The target was GrdX protein from Synergistales, possibly just one domain of it: MKVISNNPLVIEKMENTFFVEGTPLDVLLEVRKHLGSGDRLVSMPLPANQRLFMNPYRSIVVDEHSAGLSMKSMQLLENAIERFRMQAFNRSSDAEKDFALMDLEQVLTVLKAM

The starting binder was an antibody Fv: VH: EVKLLESGPGLVQPSQTLSLTCTVSGFSLTSYEISWVRQPPGKGLEWIAAIGLGGWEDYNSALKSRLSINRDTSKSQVFLKMNSLQTEDTAIYFCTRRFNPDSSSYWGPGTMVTVSS VL: DIQMTQSPPSLSASLGDKVTITCQASQDVYNLLAWYQQKPGKAPRQLIRYASKLDLGTPSRFSGSGSGRDFSFSISNVASEDIASYYCLQYFRGSTFGAGTKLEIK

Here is the predicted structure of the unmutated complex.
């Protein structure tokens, strides 16, 4: 499993990460490159709730050992990219650490469910 | 070569403020979490504070009201301040670098702080 | 804060024994748990990360298991160089050491 992320806490605490400088949209655009090389989505690219959707930090789990292209993964990702192009993010510095921790928790929950 | 070295006052009096410096070399502070851990003589390890890659601070909640951690990344230094010292704060104080996936953790040798009137 | 309850506080073992130390977290820490060894007069050394992954240079007779809230650490074939105190550390949210377990050899 590989975690594609702009979140310093994820990079700090997790194995097999790929850091993306920038916004959640930049993370999704990087994921698109990895799916193009045969990786498959493990986590849903569109967040389950509004707090995660407005979070300036985004982490996506992919399976880098997948044998082929996944059209389902690509379709899910393109829908998420379209939604994130319109998204404004929370910018409060007092809340940035809490947002980073919330994103870390969703990654850990995804990996636990496997 | 990765190194961490603690420096501090050695002996302080109750009610005074402790100031500790961790000087690091061989890596960037923006790439690793640095923590302070203390150990009273004959007792166990107690984590007290950390500053992470993003510069975010974490504190042991029992001590938080007396603690401040910060860093100067250009000088490769991490600072710990602890107010209102008591004799129970007597300990060896370590700074430590947490591991990342392709590296080990590293510890300084520690510096002894004695709080005595 | 997340509390870590470590037991037992001390162990006495013979050479070649297997010993087991446990830690329980007050809340889910996932697999973000490490095990440390500290020999008398020395700085601690990390042996295990992610609950079960041996650090580089950790002998294979050391092992860790568990996730969530319940964790175990074992030394099989205890050797004289294993005389030390052992600590768990959760690093999910802040960090918390267990109280430690002192291992002595009979």
């Amino acid at each position: 499993m590989k975690v594609i992320s702009n979140n310093p806490l994820v990079i700090e605490k997790m194995e097999n990460t790929f850091f993306v400088e920038g916004t959640p949209l930049d993370v999704l655009l990087e994921v698109r490159k990895h799916l193009g090389s045969g990786d498959r989505l493990v986590s849903m690219p569109l967040p389950a709730n509004q707090r995660l959707f407005m979070n300036p930090y985004r982490s996506i789990v992919v399976d880098e050992h997948s044998a082929g292209l996944s059209m389902k993964s690509m379709q899910l990702l393109e829908n998420a990219i379209e939604r994130f192009r319109m998204q404004a993010f929370n910018r409060s510095s007092d809340a940035e650490k809490d947002f980073a921790l919330m994103d870390l928790e969703q990654v850990l929950t995804v990996l636990k469910a496997m | 070569e990765v190194k961490l070295l603690e420096s501090g006052p050695g002996l302080v009096q109750p009610s005074q403020t402790l100031s500790l410096t961790c000087t690091v070399s061989g890596f960037s502070l923006t790439s690793y979490e640095i923590s302070w851990v203390r150990q009273p003589p004959g007792k166990g390890l107690e984590w007290i504070a950390a500053i992470g890659l993003g510069g975010w601070e974490d504190y042991n909640s029992a001590l938080k009201s007396r603690l401040s951690i910060n860093r100067d990344t250009s000088k490769s230094q991490v600072f710990l301040k602890m107010n209102s010292l008591q004799t129970e704060d007597t300990a060896i104080y370590f700074c430590t670098r947490r591991f990342n996936p392709d590296s080990s953790s590293y510890w300084g040798p520690g510096t002894m702080v004695t709080v005595s009137s | 804060d997340i509390q870590m309850t470590q037991s037992p506080p001390s162990l006495s073992a013979s050479l070649g024994d297997k010993v087991t130390i446990t830690c329980q977290a007050s809340q889910d820490v996932y697999n973000l748990l490490a095990w440390y060894q500290q020999k008398p007069g020395k700085a601690p050394r990390q042996l295990i990360r992610y609950a079960s992954k041996l650090d580089l240079g950790t002998p294979s007779r050391f092992s860790g298991s568990g996730s969530g809230r319940d964790f175990s650490f074992s030394i099989s074939n205890v050797a004289s160089e294993d005389i030390a105190s052992y600590y768990c550390l959760q690093y999910f949210r802040g960090s918390t050491f267990g109280a430690g377990t002192k291992l002595e050899i009979k």

The site joined two stretches of the target. One ran from Pro8 to Glu15, including the charged Glu12 and Lys13, with Phe19 and Tyr57 nearby. The other was a helical face bearing Glu96, Lys97, Ala100, Leu101, Leu104, Glu105 and Leu108. Binder residues are labelled heavy or light and numbered sequentially along each chain, without an antibody numbering scheme. All structures and outcomes here were computed rather than measured, so real binding may differ.

With arginine in place of light Tyr30 and glycine in place of light Arg93, predicted affinity went down sharply from the start. The tyrosine had rested against target Leu108 and Lys112, and the original arginine against target Leu101. No reliable pose emerged, so repulsion between the new arginine and Lys112 was only one possible cause.

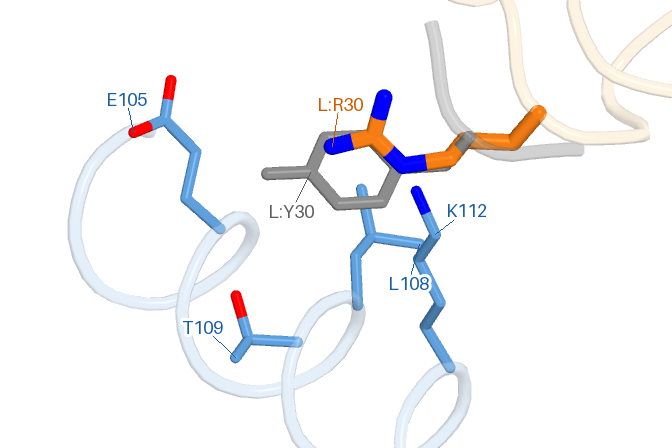
Arginine in place of light Tyr30, with the old side chain gray, the new one orange, and target Glu105, Leu108, Thr109 and Lys112 blue. In every panel, a dashed line is a polar contact in that particular model; the text follows the consensus of the predictions, so the two can differ.

The next mutant had phenylalanine in place of light Tyr50 and proline in place of light Phe92; modelled binding was diminished. The new phenylalanine touched target Met14 and Glu15 but lacked the hydroxyl for tyrosine's hydrogen bond to the target Lys13 backbone. Proline gave up the packing against target Leu104, Glu105 and Leu108. Either loss could have mattered.

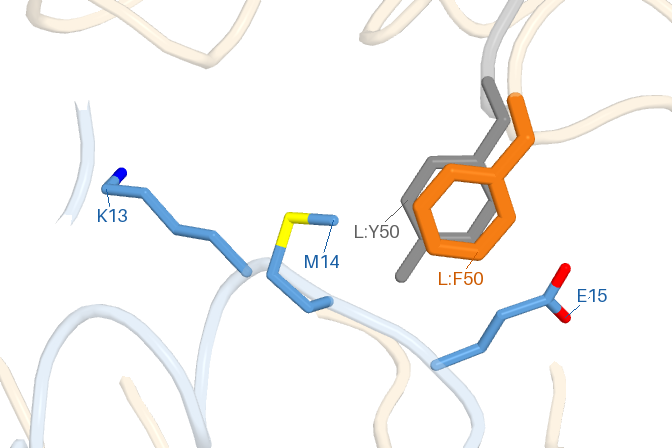
Phenylalanine in place of light Tyr50, beside target Lys13, Met14 and Glu15.

Putting methionine in place of heavy Arg98 and tryptophan in place of light Tyr50 was expected to make binding much weaker. The original side chains had hydrogen-bonded to the target backbone at Glu12 and Lys13, respectively. Methionine cannot donate such a bond and tryptophan places its donor differently, though the complex was too uncertain to confirm either explanation.

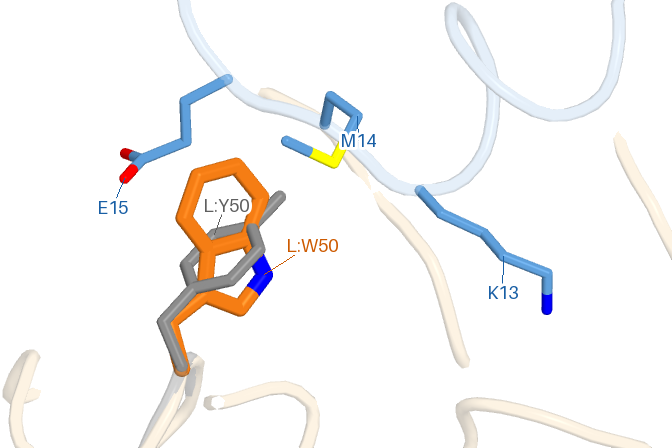
Tryptophan in place of light Tyr50, overlaid on the earlier pose near target Lys13, Met14 and Glu15.

Given histidine in place of heavy Asp58 and arginine in place of light Tyr30, affinity was predicted to decrease steeply. The aspartate had formed a salt bridge with target Lys97, which histidine could not reproduce. Both mutants with light Arg30 lacked a dependable pose, which cast suspicion on that mutation without isolating it.

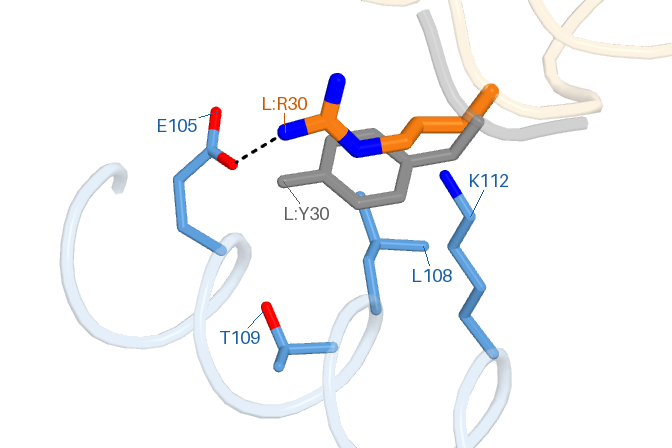
Arginine in place of light Tyr30, near target Glu105, Leu108, Thr109 and Lys112.

With tyrosine in place of heavy Leu53 and histidine in place of heavy Trp56, computed affinity fell a long way. The leucine had touched target Glu12, while the tryptophan had spanned target Pro8, Leu9, Tyr57, Glu96, Lys97 and Ala100. A smaller, more polar ring may have suited that patch poorly, but the mutant could not be placed with confidence.

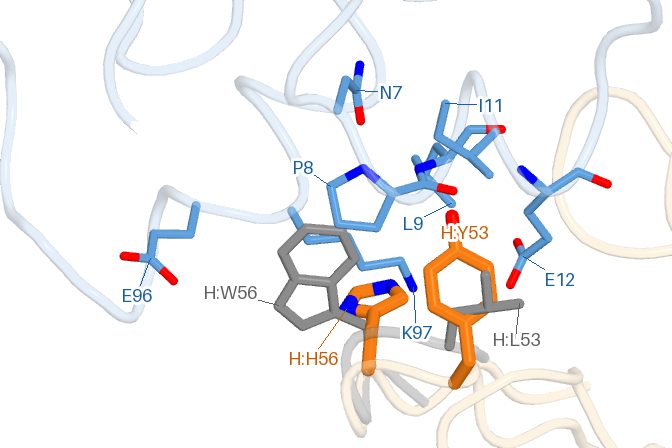
Histidine in place of heavy Trp56 and tyrosine in place of heavy Leu53, overlaid on the earlier pose near target Pro8, Leu9, Glu12 and Lys97.

Another mutant carried glycine in place of both heavy Phe99 and heavy Pro101; predicted binding was enhanced. The phenylalanine had only grazed target Glu12, and the proline had leaned on target Glu15. Neither glycine made much contact, but heavy Leu53 now reached target Pro8 and Ile11, and light Leu32 reached target Leu108. Removing bulk or rigidity from the loop perhaps let its neighbours settle closer. This became the best design so far, and both glycines were carried forward.

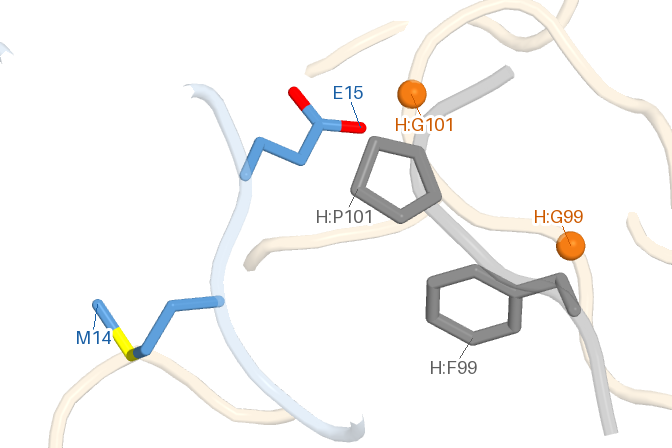
Glycine in place of heavy Pro101 and heavy Phe99, near target Met14 and Glu15.

Adding serine in place of heavy Trp56 and phenylalanine in place of light Leu32 was expected to weaken binding greatly. The binder adopted a different pose, in which serine had no lasting contact and light position 32 had moved from target Lys13 and Leu108 to Pro8 and Lys97. The new ring may have been filling part of the patch that tryptophan vacated.

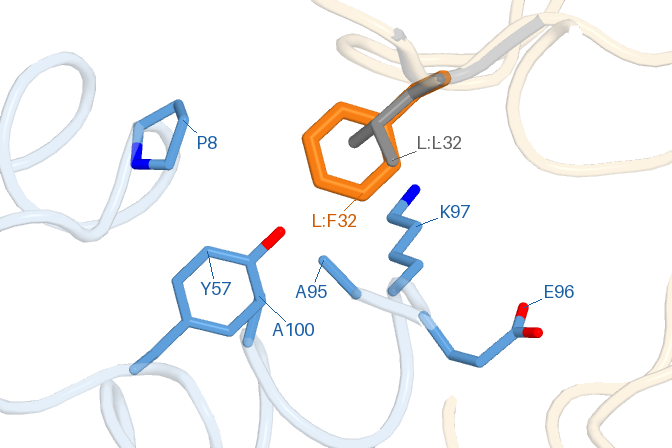
Phenylalanine in place of light Leu32, with the old binder overlaid on the new pose, near target Pro8, Tyr57, Glu96 and Lys97.

With glutamate in place of heavy Trp56 and asparagine in place of light Lys53, affinity was predicted to drop heavily. No trustworthy pose was found. Plausibly it was costly to put a charge on the partly hydrophobic patch around target Leu9 and Ala100, and asparagine could not replace the lysine's salt bridge to target Glu15.

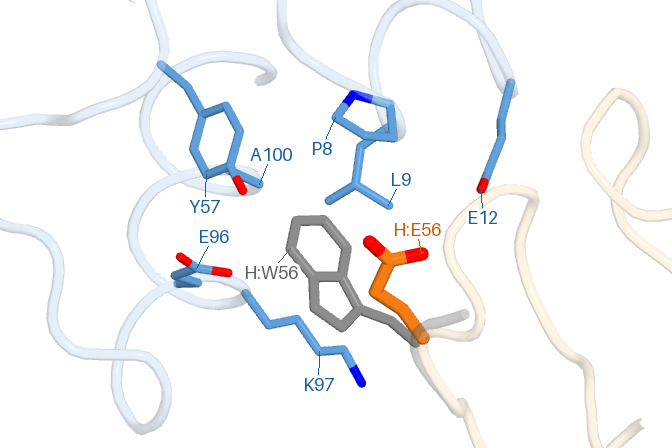
Glutamate in place of heavy Trp56, overlaid on the earlier pose near target Pro8, Leu9, Tyr57, Glu96 and Lys97.

With phenylalanine in place of heavy Trp56 and aspartate in place of light Arg93, modelled affinity went up. Phenylalanine kept all of tryptophan's packing partners, suggesting that a hydrophobic ring was what this patch needed. Aspartate still touched target Leu101, and its charge may have better suited nearby target Lys97. Heavy Glu57 lost a backbone hydrogen bond to that lysine. Neither mutation could be credited alone, and both entered the best design so far.

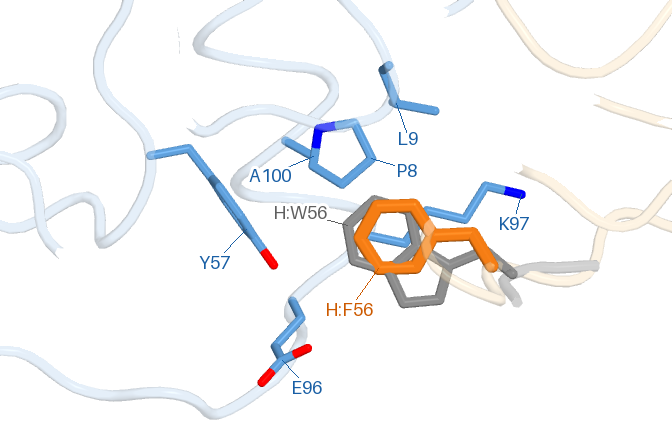
Phenylalanine in place of heavy Trp56, among target Pro8, Leu9, Tyr57, Glu96, Lys97 and Ala100.

A mutant with arginine in place of heavy Gly54 and leucine in place of light Tyr30 showed diminished binding in the prediction. Leucine still lay against target Glu105 and Leu108 but dropped the hydrogen bond that tyrosine by then made to Glu105. Arginine reached target Pro8 and Phe19, and light Asp93 paired with target Lys97. However, heavy Phe56 lost Lys97 and light Phe92 lost target Leu108, so the losses apparently outweighed the gains.

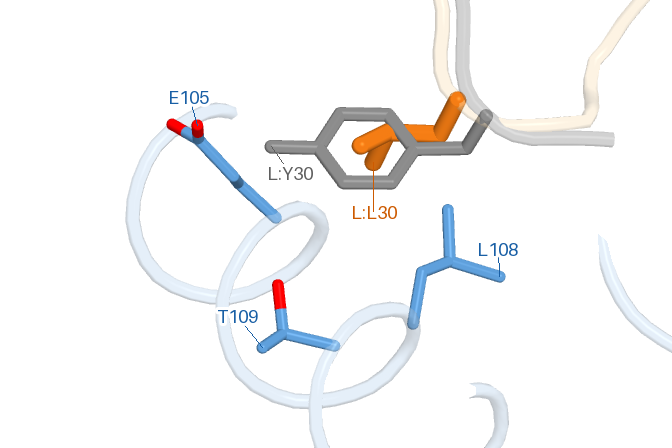
Leucine in place of light Tyr30, beside target Glu105, Leu108 and Thr109.

Introducing glutamine in place of heavy Glu57 and tyrosine in place of heavy Arg98 was expected to make binding far weaker. The glutamate had only brushed target Lys97, whereas the arginine had bonded to the target Glu12 backbone. Losing arginine, as in the earlier methionine mutant, seemed the likelier cause, but the pose was again unresolved.

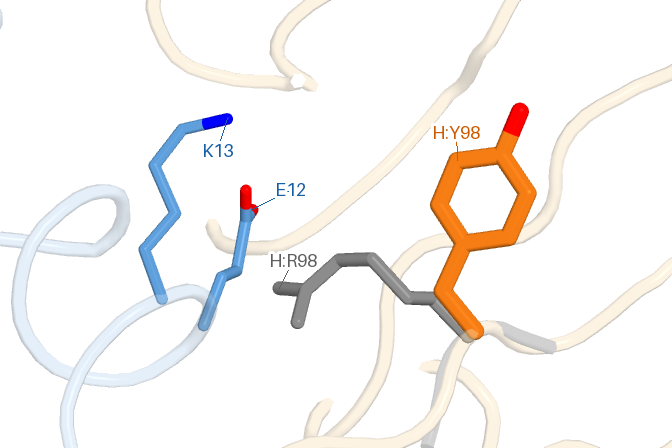
Tyrosine in place of heavy Arg98, overlaid on the earlier pose near target Glu12 and Lys13.

Given arginine in place of heavy Gly101 and asparagine in place of light Tyr91, affinity was predicted to stay put. The arginine traded glycine's backbone hydrogen bond to target Glu15 for packing on Glu12 and Glu15 and a bond to the target Ile11 backbone. Asparagine kept the main-chain bond to target Lys13. Heavy Arg98 lost its bond to Glu12 and packing around Lys13 thinned, perhaps cancelling any gain. Neither mutation was kept.

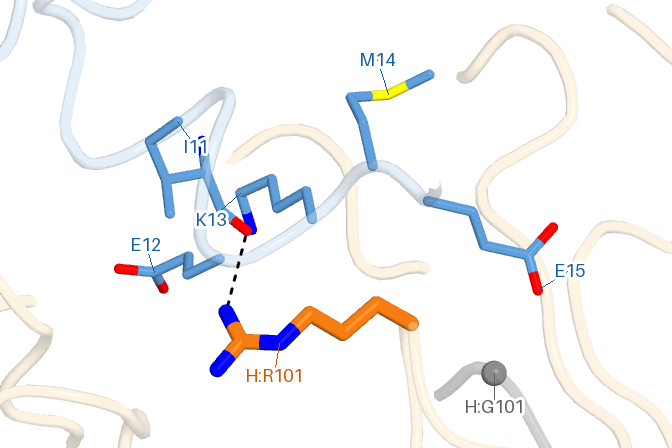
Arginine in place of heavy Gly101, with the old binder overlaid on the new pose, along target Ile11 to Glu15.

With phenylalanine in place of heavy Leu53 and threonine in place of heavy Gly101, computed affinity held steady. The ring added target Phe19 to leucine's contacts, and threonine both touched and hydrogen-bonded to target Glu15. The contacts did not explain why this brought no benefit, and the best design so far stood.

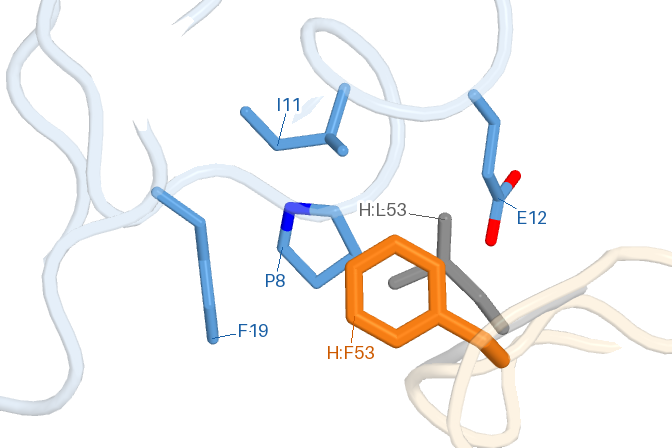
Phenylalanine in place of heavy Leu53, beside target Pro8, Ile11, Glu12 and Phe19.

The next mutant had serine in place of heavy Glu33 and methionine in place of heavy Gly52; modelled binding was enhanced. The glutamate had sat close to target Glu12, acid against acid. Serine hydrogen-bonded to Glu12 instead, and heavy Arg98 formed a salt bridge with it. Methionine covered target Pro8, Leu9 and Glu12, where glycine had offered almost nothing, while heavy Leu53 shifted to target Phe19. Relieved repulsion and fuller packing may both have helped, and the pair joined the best design so far.

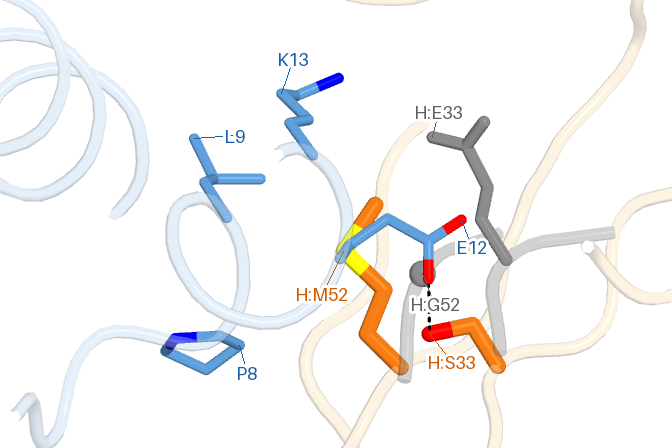
Methionine in place of heavy Gly52 and serine in place of heavy Glu33, near target Pro8, Leu9, Glu12 and Lys13.

Adding lysine in place of heavy Ser31 and serine in place of heavy Asp102 was expected to leave binding about the same. Neither position engaged the target consistently before or after, which probably explained the indifference. Both mutations were dropped.

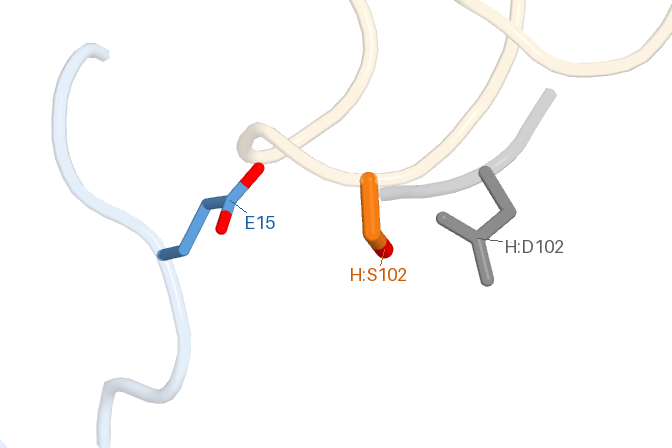
Serine in place of heavy Asp102, shown with target Glu15.

With alanine in place of heavy Thr30 and phenylalanine in place of light Tyr91, affinity was predicted to stay level. Heavy position 30 had no stable contact either way. Phenylalanine retained the packing and main-chain bond to target Lys13, so the hydroxyl looked dispensable. Heavy Ser33 went from bonding to simply touching target Glu12. This pair was also left behind.

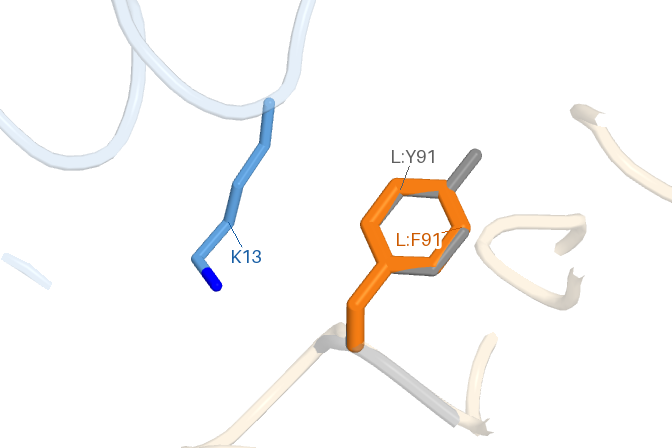
Phenylalanine in place of light Tyr91, beside target Lys13.

With glutamate in place of heavy Asp58 and serine in place of heavy Asp102, modelled affinity held steady. The longer acid kept the salt bridge to target Lys97, added one to target Lys13 and reached target Leu9, while the serine stayed out of contact. Light Leu32 came away from Lys13, possibly offsetting this, and the mutant was not adopted.

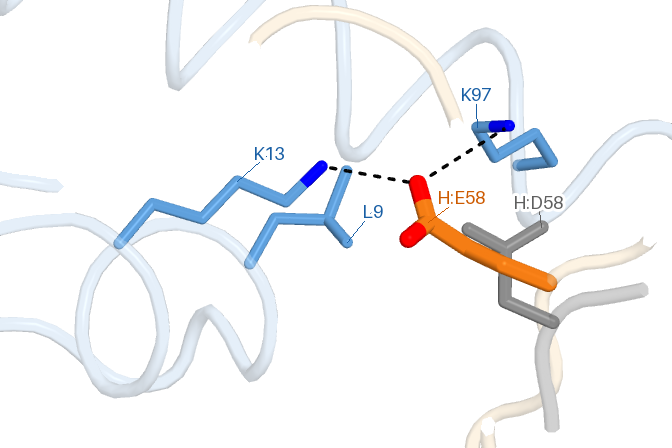
Glutamate in place of heavy Asp58, near target Leu9, Lys13 and Lys97.

A related mutant combined glutamate in place of heavy Asp58 with phenylalanine in place of light Tyr91; predicted binding was preserved. Glutamate again bridged target Lys13 and Lys97, phenylalanine kept tyrosine's contacts, and light Leu32 again lost Lys13. An extra salt bridge evidently did not guarantee a gain, and neither mutation was retained.

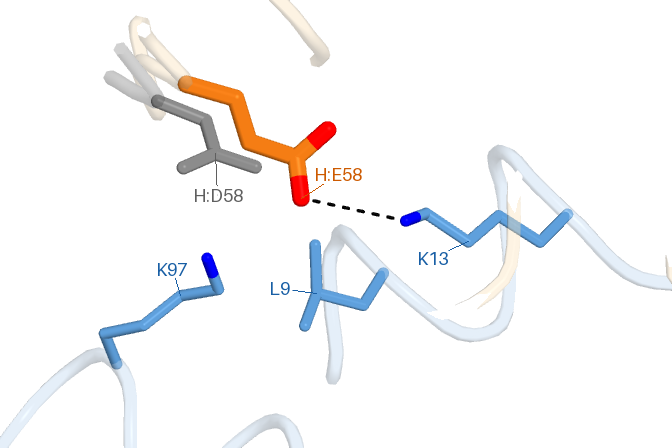
Glutamate in place of heavy Asp58, shown with target Leu9, Lys13 and Lys97.

The overall best design therefore carried heavy Ser33, Met52, Phe56, Gly99 and Gly101, plus light Asp93. It had a confidently modelled interface and was predicted to bind far better than the start. Its sequence was: VH: EVKLLESGPGLVQPSQTLSLTCTVSGFSLTSYSISWVRQPPGKGLEWIAAIMLGGFEDYNSALKSRLSINRDTSKSQVFLKMNSLQTEDTAIYFCTRRGNGDSSSYWGPGTMVTVSS VL: DIQMTQSPPSLSASLGDKVTITCQASQDVYNLLAWYQQKPGKAPRQLIRYASKLDLGTPSRFSGSGSGRDFSFSISNVASEDIASYYCLQYFDGSTFGAGTKLEIK

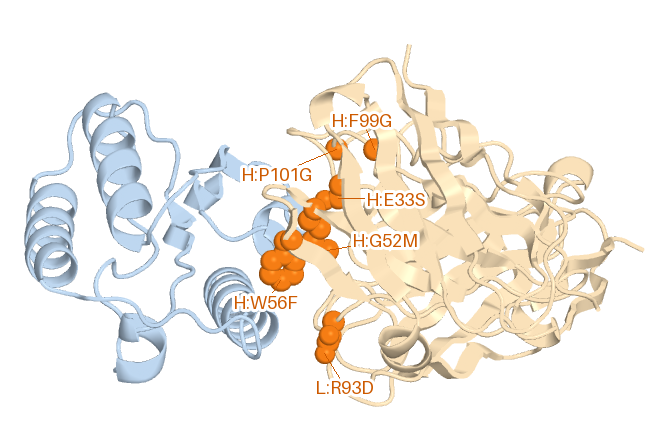
The whole final complex, with the target pale blue, the binder pale orange and side chains that differ from the start as orange spheres.

Since the mutations came in pairs, preferences at single positions remained inferences. On the heavy chain, the predictions favored a hydrophobic aromatic at position 56, spanning target Pro8, Leu9, Tyr57 and the helix around Ala100, with heavy Met52 packing alongside. They favored a small polar residue at heavy 33 and arginine at heavy 98 facing target Glu12, and acids at heavy 58 and light 93 facing target Lys97.

On the light chain, the favored design kept Tyr30 and Phe92 against target Glu105 and Leu108, and light Tyr50 bonded to the target backbone at Lys13 and Glu15. Light Arg49 and Lys53 paired with target Glu15, while light position 91 bonded through its backbone and tolerated different side chains.

The predictions argued against an acid at heavy 33 and against keeping heavy Phe99 and Pro101 together. The steepest predicted losses came in mutants that put a polar or charged residue at heavy 56, replaced heavy Arg98, or placed arginine at light 30.